# Designing an antibody Fv against a YacL family protein

The target is a YacL family protein from Pasteurella skyensis: MEYQFTRTALGMIAKCSMEHEAFAYWINNELEGTSDLTLILNKVAECKKVYPSPFEWSLKGKEYSLYIENDEVTVKANNLAATNIEKEQLEEGFDFYTQESFAICGIDDFEQFLLAYQSF

The starting Fv, with heavy (HC) and light (LC) chains each numbered sequentially: VH: EVQLVESGGGLVQPGGSLRLSCAASGFTISNLYMHWVRQAPGKGLEWVASIDVSNGNTYYADSVKGRFTISADTSKNTAYLQMNSLRAEDTAVYYCARGADGKSLGAKLAMGYWGQGTLVTVSS VL: DIQMTQSPSSLSASVGDRVTITCRASQSEGSYFAWYQQKPGKAPKLLIYSASILYSGVPSRFSGSRSGTDFTLTISSLQPEDFATYYCQQISLILAQWTFGQGTKVEIK

Every structure, gain and loss described here is a computational estimate, not a measurement.

Variant 1. With glycine in place of HC Lys103, alanine in place of HC Ser104 and tyrosine in place of LC Gly30, computed binding goes up from the start. Gly30 only grazes target Ile13, whereas the tyrosine lies against target Thr6, Ile13 and Lys15 and hydrogen-bonds to Thr6. HC Gly103 gives up most contact with target Glu32, and HC Ala104 stays against target Asn29. The added ring plausibly helps, though its effect is not isolated. This design becomes the reference, the best so far.

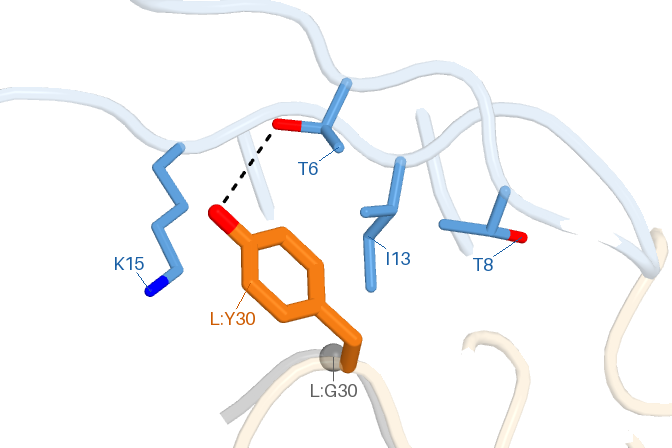
Tyrosine in place of LC Gly30, with the old residue gray, the new one orange, and target Thr6, Thr8, Ile13 and Lys15 blue. Throughout, dashed lines are the polar contacts of just the one model drawn; only those that persist from model to model count as bonds in the text.

Variant 2. LC takes leucine in place of Tyr30, phenylalanine in place of Ser52 and proline in place of Leu93, for a predicted loss. No reliable pose emerges. In the reference, which stands, the LC Leu93 backbone hydrogen-bonds to target Thr8, Ala9 and Leu10. Proline lacks an amide hydrogen and could disrupt this pairing, although the other changes also remove hydrogen-bonding groups.

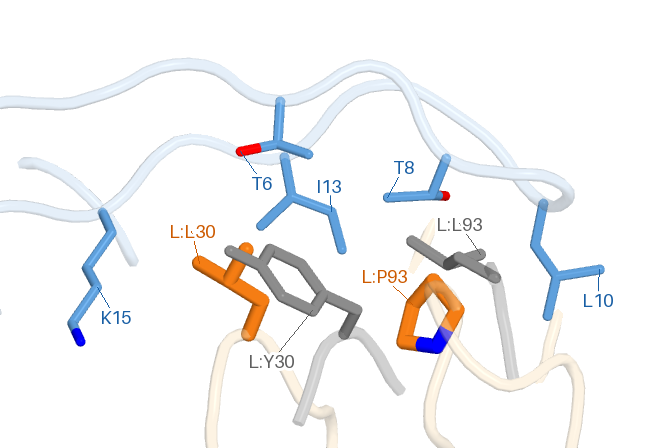
Proline in place of LC Leu93 and leucine in place of LC Tyr30, near target Thr6, Thr8 and Leu10.

Variant 3. LC receives tyrosine in place of both Ala51 and Ile53, and asparagine in place of Ser92. Computed binding goes up, and all three carry forward. Tyr53 keeps isoleucine's contacts with target Lys62 and Glu63, adds target Asn29 and Glu30, and hydrogen-bonds to Glu30. A hydroxyl-bearing ring seems suited to this polar patch, but cannot take sole credit. LC Tyr51 finds no steady partner, LC Asn92 only brushes target Leu10, and LC Tyr32 loses its bond to the target Asn28 backbone.

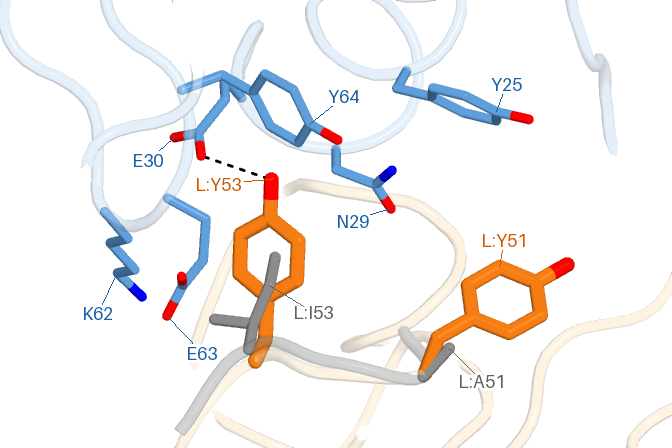
Tyrosine in place of LC Ile53 and Ala51, near target Tyr25, Asn29, Glu30 and Glu63.

Variant 4. Histidine in place of LC Tyr53 gives a predicted loss. The smaller ring retains the hydrogen bond to target Glu30 but loses packing against that residue and target Lys62. Although LC Tyr32 regains its bond to target Asn28, tyrosine remains preferred at 53, suggesting that the surface it covers matters.

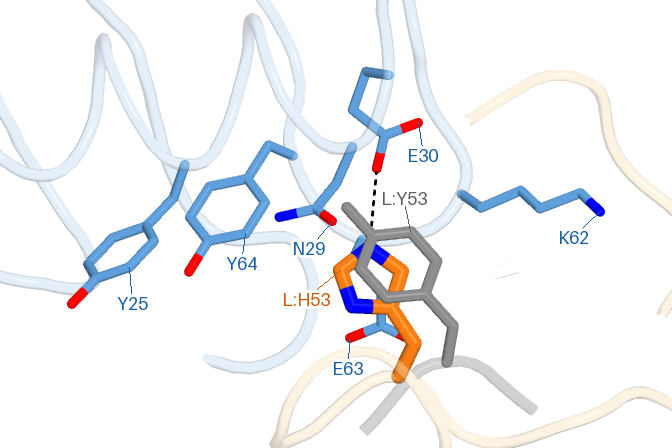
Histidine in place of LC Tyr53, near target Asn29, Glu30, Lys62 and Glu63.

Variant 5. With LC carrying phenylalanine in place of Tyr30, isoleucine in place of Tyr53 and proline in place of Leu93, computed binding goes down sharply. The complex cannot be modelled with confidence. Proline is again suspect, but the hydroxyls that bond to target Thr6 and Glu30 disappear too.

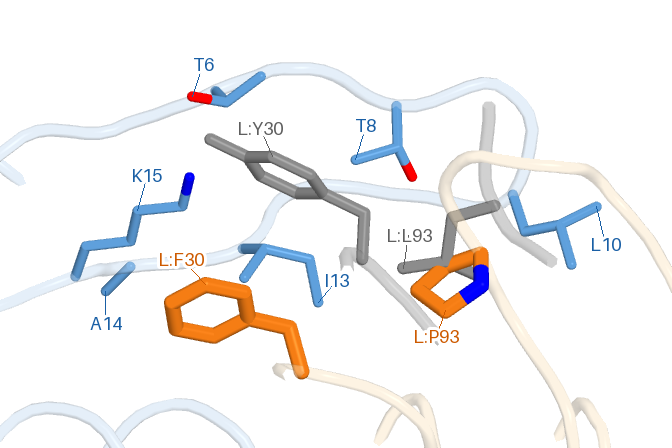
Proline in place of LC Leu93 and phenylalanine in place of LC Tyr30, near target Thr6, Thr8 and Ile13.

Variant 6. Glycine in place of HC Ala104, isoleucine in place of HC Leu105 and valine in place of LC Ala96 bring a large predicted loss. Leu105 rests against target Leu10 and Gly11, while isoleucine, branching nearer the backbone, makes only glancing contacts. The pose shifts and LC Tyr53 loses target Glu30, though LC Val96 still meets target Leu10. New contacts, including a backbone bond between HC Gly104 and target Asn29, apparently cannot compensate.

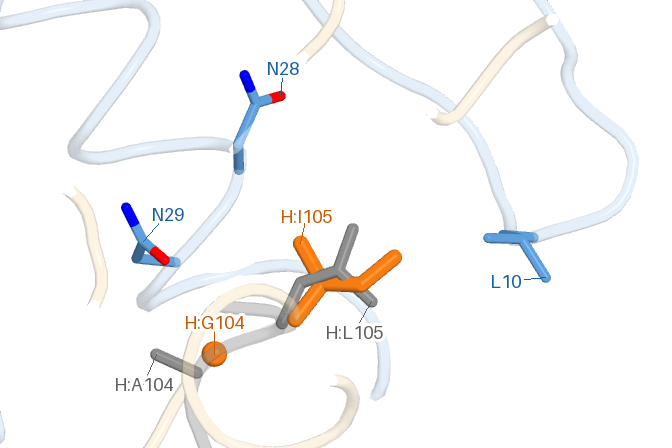
Isoleucine in place of HC Leu105 and glycine in place of HC Ala104, near target Leu10, Asn28 and Asn29, with the old binder overlaid on the new pose.

Variant 7. Threonine in place of LC Ser50 yields a predicted gain and joins the reference. Serine hydrogen-bonds to target Asn29; threonine packs against it instead, while LC Tyr32 supplies a hydrogen bond. The extra methyl group probably improves the fit while the target's amide still has a polar partner.

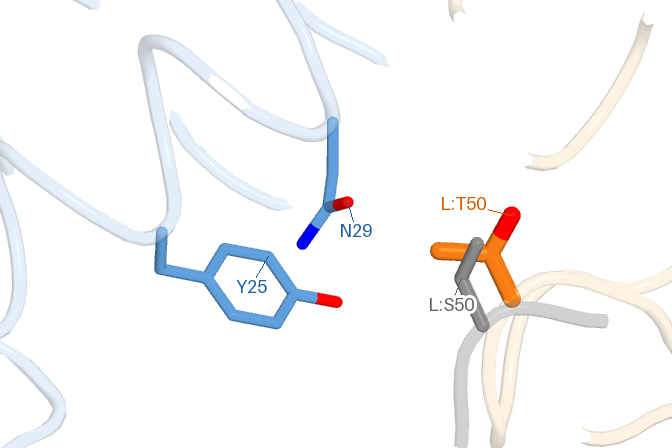
Threonine in place of LC Ser50, near target Tyr25 and Asn29.

Variant 8. LC takes aspartate in place of Tyr30, methionine in place of Tyr51 and glycine in place of Ile94, and computed binding goes down. Aspartate forms a salt bridge with target Lys15 but abandons target Thr6. Methionine loses the contact that Tyr51 now makes with target Tyr25, and glycine scarcely reaches target Thr8. One new charge pair seems a poor exchange for this much packing.

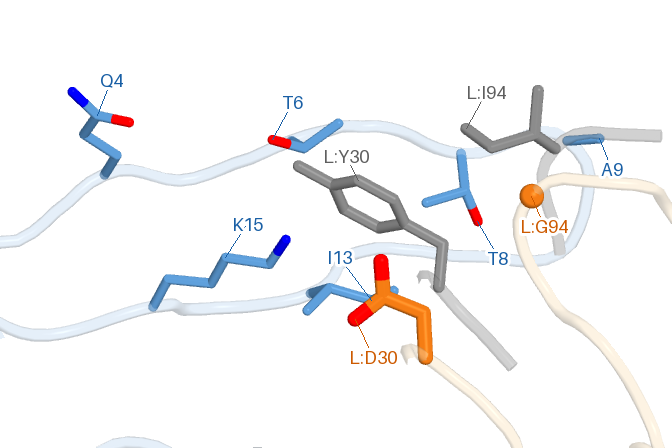
Aspartate in place of LC Tyr30 and glycine in place of LC Ile94, near target Thr6, Thr8 and Lys15.

Variant 9. With leucine in place of HC Gly103 and tryptophan in place of LC Tyr51, computed binding goes up. Leucine settles against target Glu32 and Gly33, which glycine only skims, and its backbone hydrogen-bonds to Glu32. Tryptophan maintains the aromatic contact with target Tyr25, and LC Tyr32 adds packing against target Asn29. Either larger side chain may contribute, and both enter the reference.

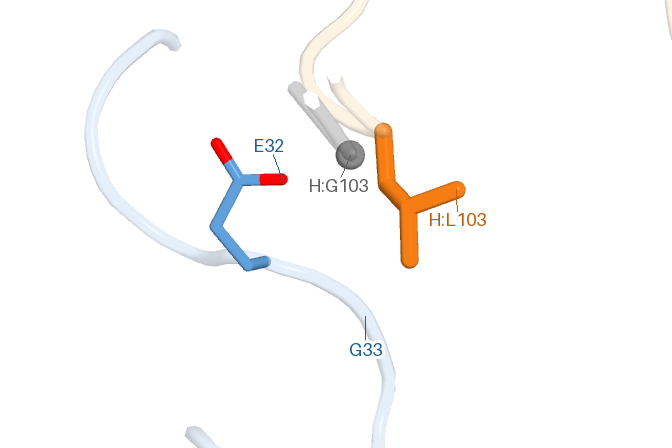
Leucine in place of HC Gly103, near target Glu32 and Gly33.

Variant 10. Arginine in place of HC Gly102, histidine in place of LC Ser52 and methionine in place of LC Ala96 produce a large predicted loss. All three add bulk, and Ala96 already sits against target Leu10. Crowding is possible, but without a dependable pose the cause stays open.

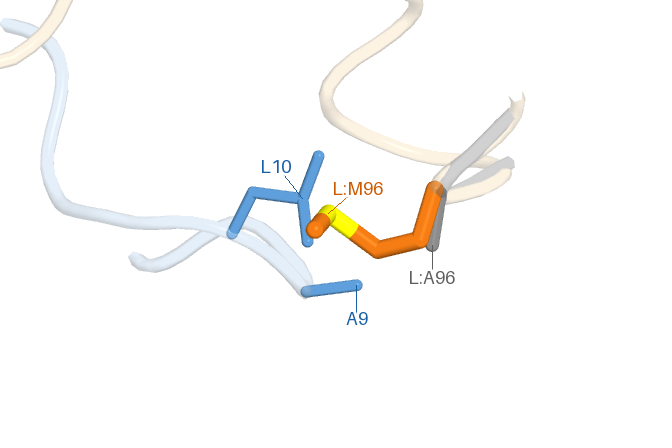
Methionine in place of LC Ala96, overlaid on the earlier pose near target Ala9 and Leu10.

Variant 11. The changes are tyrosine in place of HC Ala104, phenylalanine in place of LC Tyr30 and threonine in place of LC Leu93. Computed binding goes down steeply. Threonine preserves the backbone bonds and adds a hydrogen bond to target Thr8, while phenylalanine keeps its packing but cannot bond to target Thr6. HC Tyr104 reaches target Glu32 as HC Leu103 loses it, suggesting competition for space. LC Tyr32 also loses its bond to target Asn29.

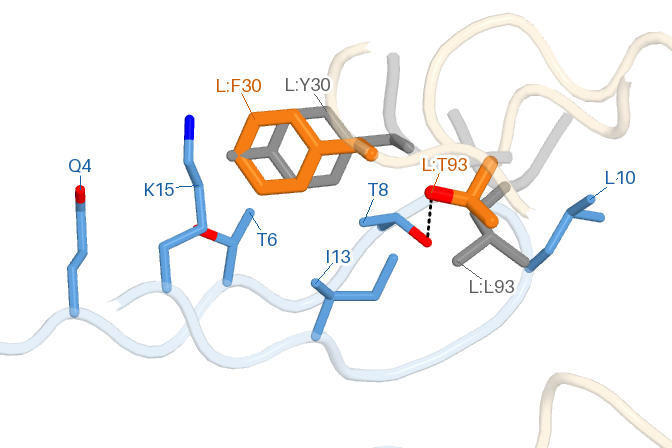
Threonine in place of LC Leu93 and phenylalanine in place of LC Tyr30, near target Thr6, Thr8 and Ile13.

Variant 12. Tyrosine in place of HC Leu103, valine in place of HC Leu105 and isoleucine in place of LC Tyr53 give a large predicted loss. Tyrosine touches target Glu32 without the backbone bond, the shorter valine hardly reaches target Leu10, and isoleucine meets only target Glu63 and Tyr64. LC Tyr32 also releases target Asn29, so the damage is probably spread across several sites.

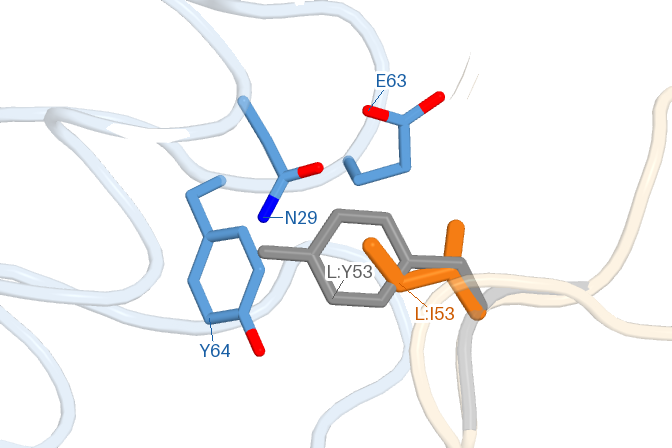
Isoleucine in place of LC Tyr53, near target Asn29, Glu63 and Tyr64, with the old binder overlaid on the new pose.

Variant 13. With serine in place of LC Ala96, computed binding goes down. Both residues contact target Leu10, but with serine LC Leu93 loses its backbone bonds to target Thr8, Ala9 and Leu10. A hydroxyl beside the target's nonpolar leucine may unsettle the neighbouring backbone pairing.

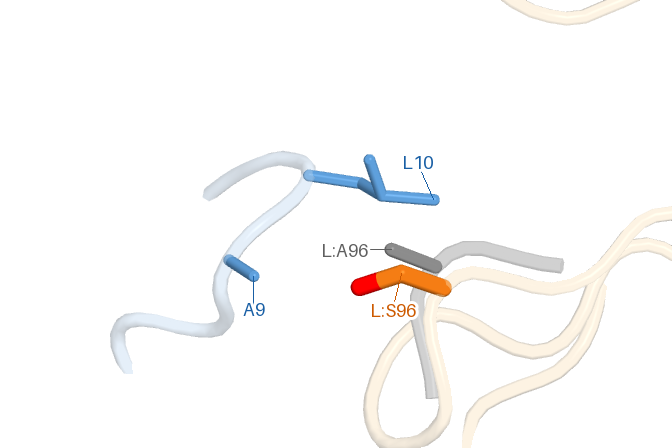
Serine in place of LC Ala96, near target Ala9 and Leu10.

Variant 14. LC receives valine in place of Tyr30 and arginine in place of Tyr53, and the predicted loss is large. Arginine might seem a match for target Glu30 and Glu63, but no trustworthy pose emerges to support this. Removing two broadly packed, hydrogen-bonding rings is a likely cost.

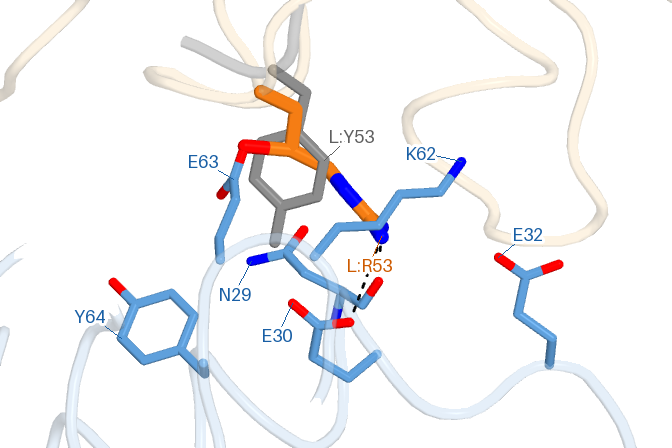
Arginine in place of LC Tyr53, near target Glu30, Glu32, Lys62 and Glu63.

Variant 15. Lysine in place of HC Leu103 and isoleucine in place of LC Tyr53 restore two starting residues, and computed binding goes down markedly. Despite its opposite charge, lysine only grazes target Glu32. Isoleucine retains just target Glu63, and LC Tyr32 loses target Ile13 and Asn29. Close fit appears more useful here than charge alone.

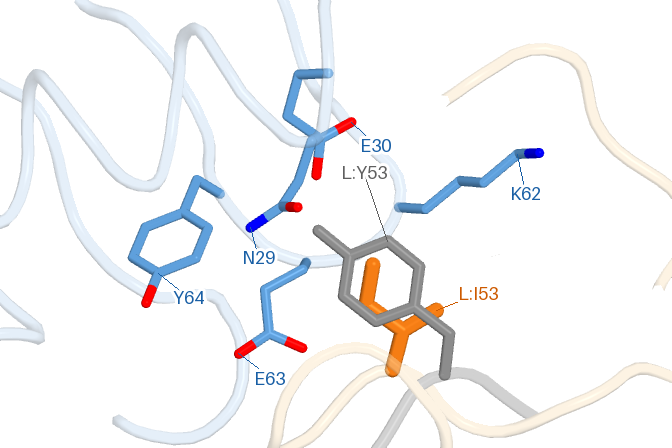
Isoleucine in place of LC Tyr53, near target Asn29, Glu30, Lys62 and Glu63.

Variant 16. Alanine in place of HC Leu105, valine in place of HC Leu109 and phenylalanine in place of LC Tyr49 lead to a large predicted loss. The pose is uncertain, so any explanation rests on the reference: two side chains against target Leu10 are shortened, and the framework hydroxyl that bonds to target Lys62 is removed.

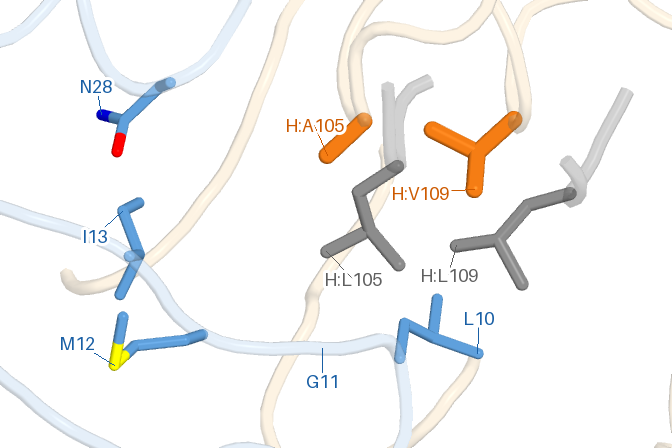
Alanine in place of HC Leu105 and valine in place of HC Leu109, near target Leu10 and Gly11.

The best design is variant 9, a large predicted gain over the start with a confidently modelled interface. It carries HC Leu103 and Ala104, with LC Tyr30, Thr50, Trp51, Tyr53 and Asn92.

Its sequence is: VH: EVQLVESGGGLVQPGGSLRLSCAASGFTISNLYMHWVRQAPGKGLEWVASIDVSNGNTYYADSVKGRFTISADTSKNTAYLQMNSLRAEDTAVYYCARGADGLALGAKLAMGYWGQGTLVTVSS VL: DIQMTQSPSSLSASVGDRVTITCRASQSEYSYFAWYQQKPGKAPKLLIYTWSYLYSGVPSRFSGSRSGTDFTLTISSLQPEDFATYYCQQINLILAQWTFGQGTKVEIK

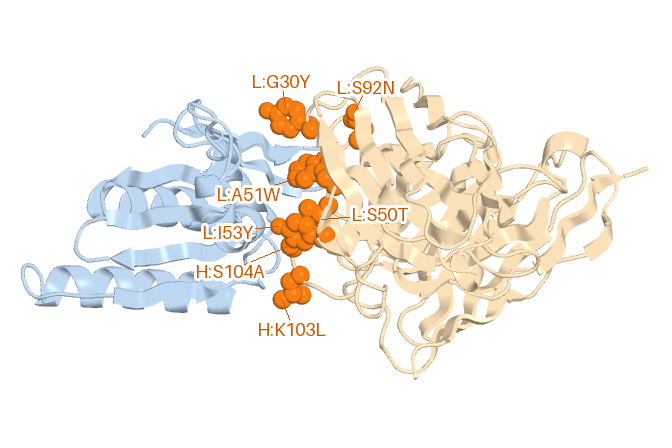
The final complex, with the target pale blue, the binder pale orange and side chains that differ from the start as orange spheres.

Against this target, the predictions favor nonpolar packing around target Leu10, supplied by HC Tyr59, Leu105 and Leu109 and LC Leu93, Ala96 and Trp98, with the LC Leu93 backbone bonded to target residues 8 to 10. They also favor tyrosines that both pack and hydrogen-bond, at LC 30 beside target Thr6 and at LC 53 beside target Glu30. Target Asn29 is best served by compact side chains at HC 104 and LC 50, with a hydrogen bond from LC Tyr32. Leucine at HC 103 and tryptophan at LC 51 are favored as a pair, facing target Glu32 and Tyr25 respectively.

Single changes argue against histidine at LC 53 and serine at LC 96. Less directly, combined changes argue against proline at LC 93, shorter or beta-branched residues at HC 105, and trading well-packed side chains for complementary charges.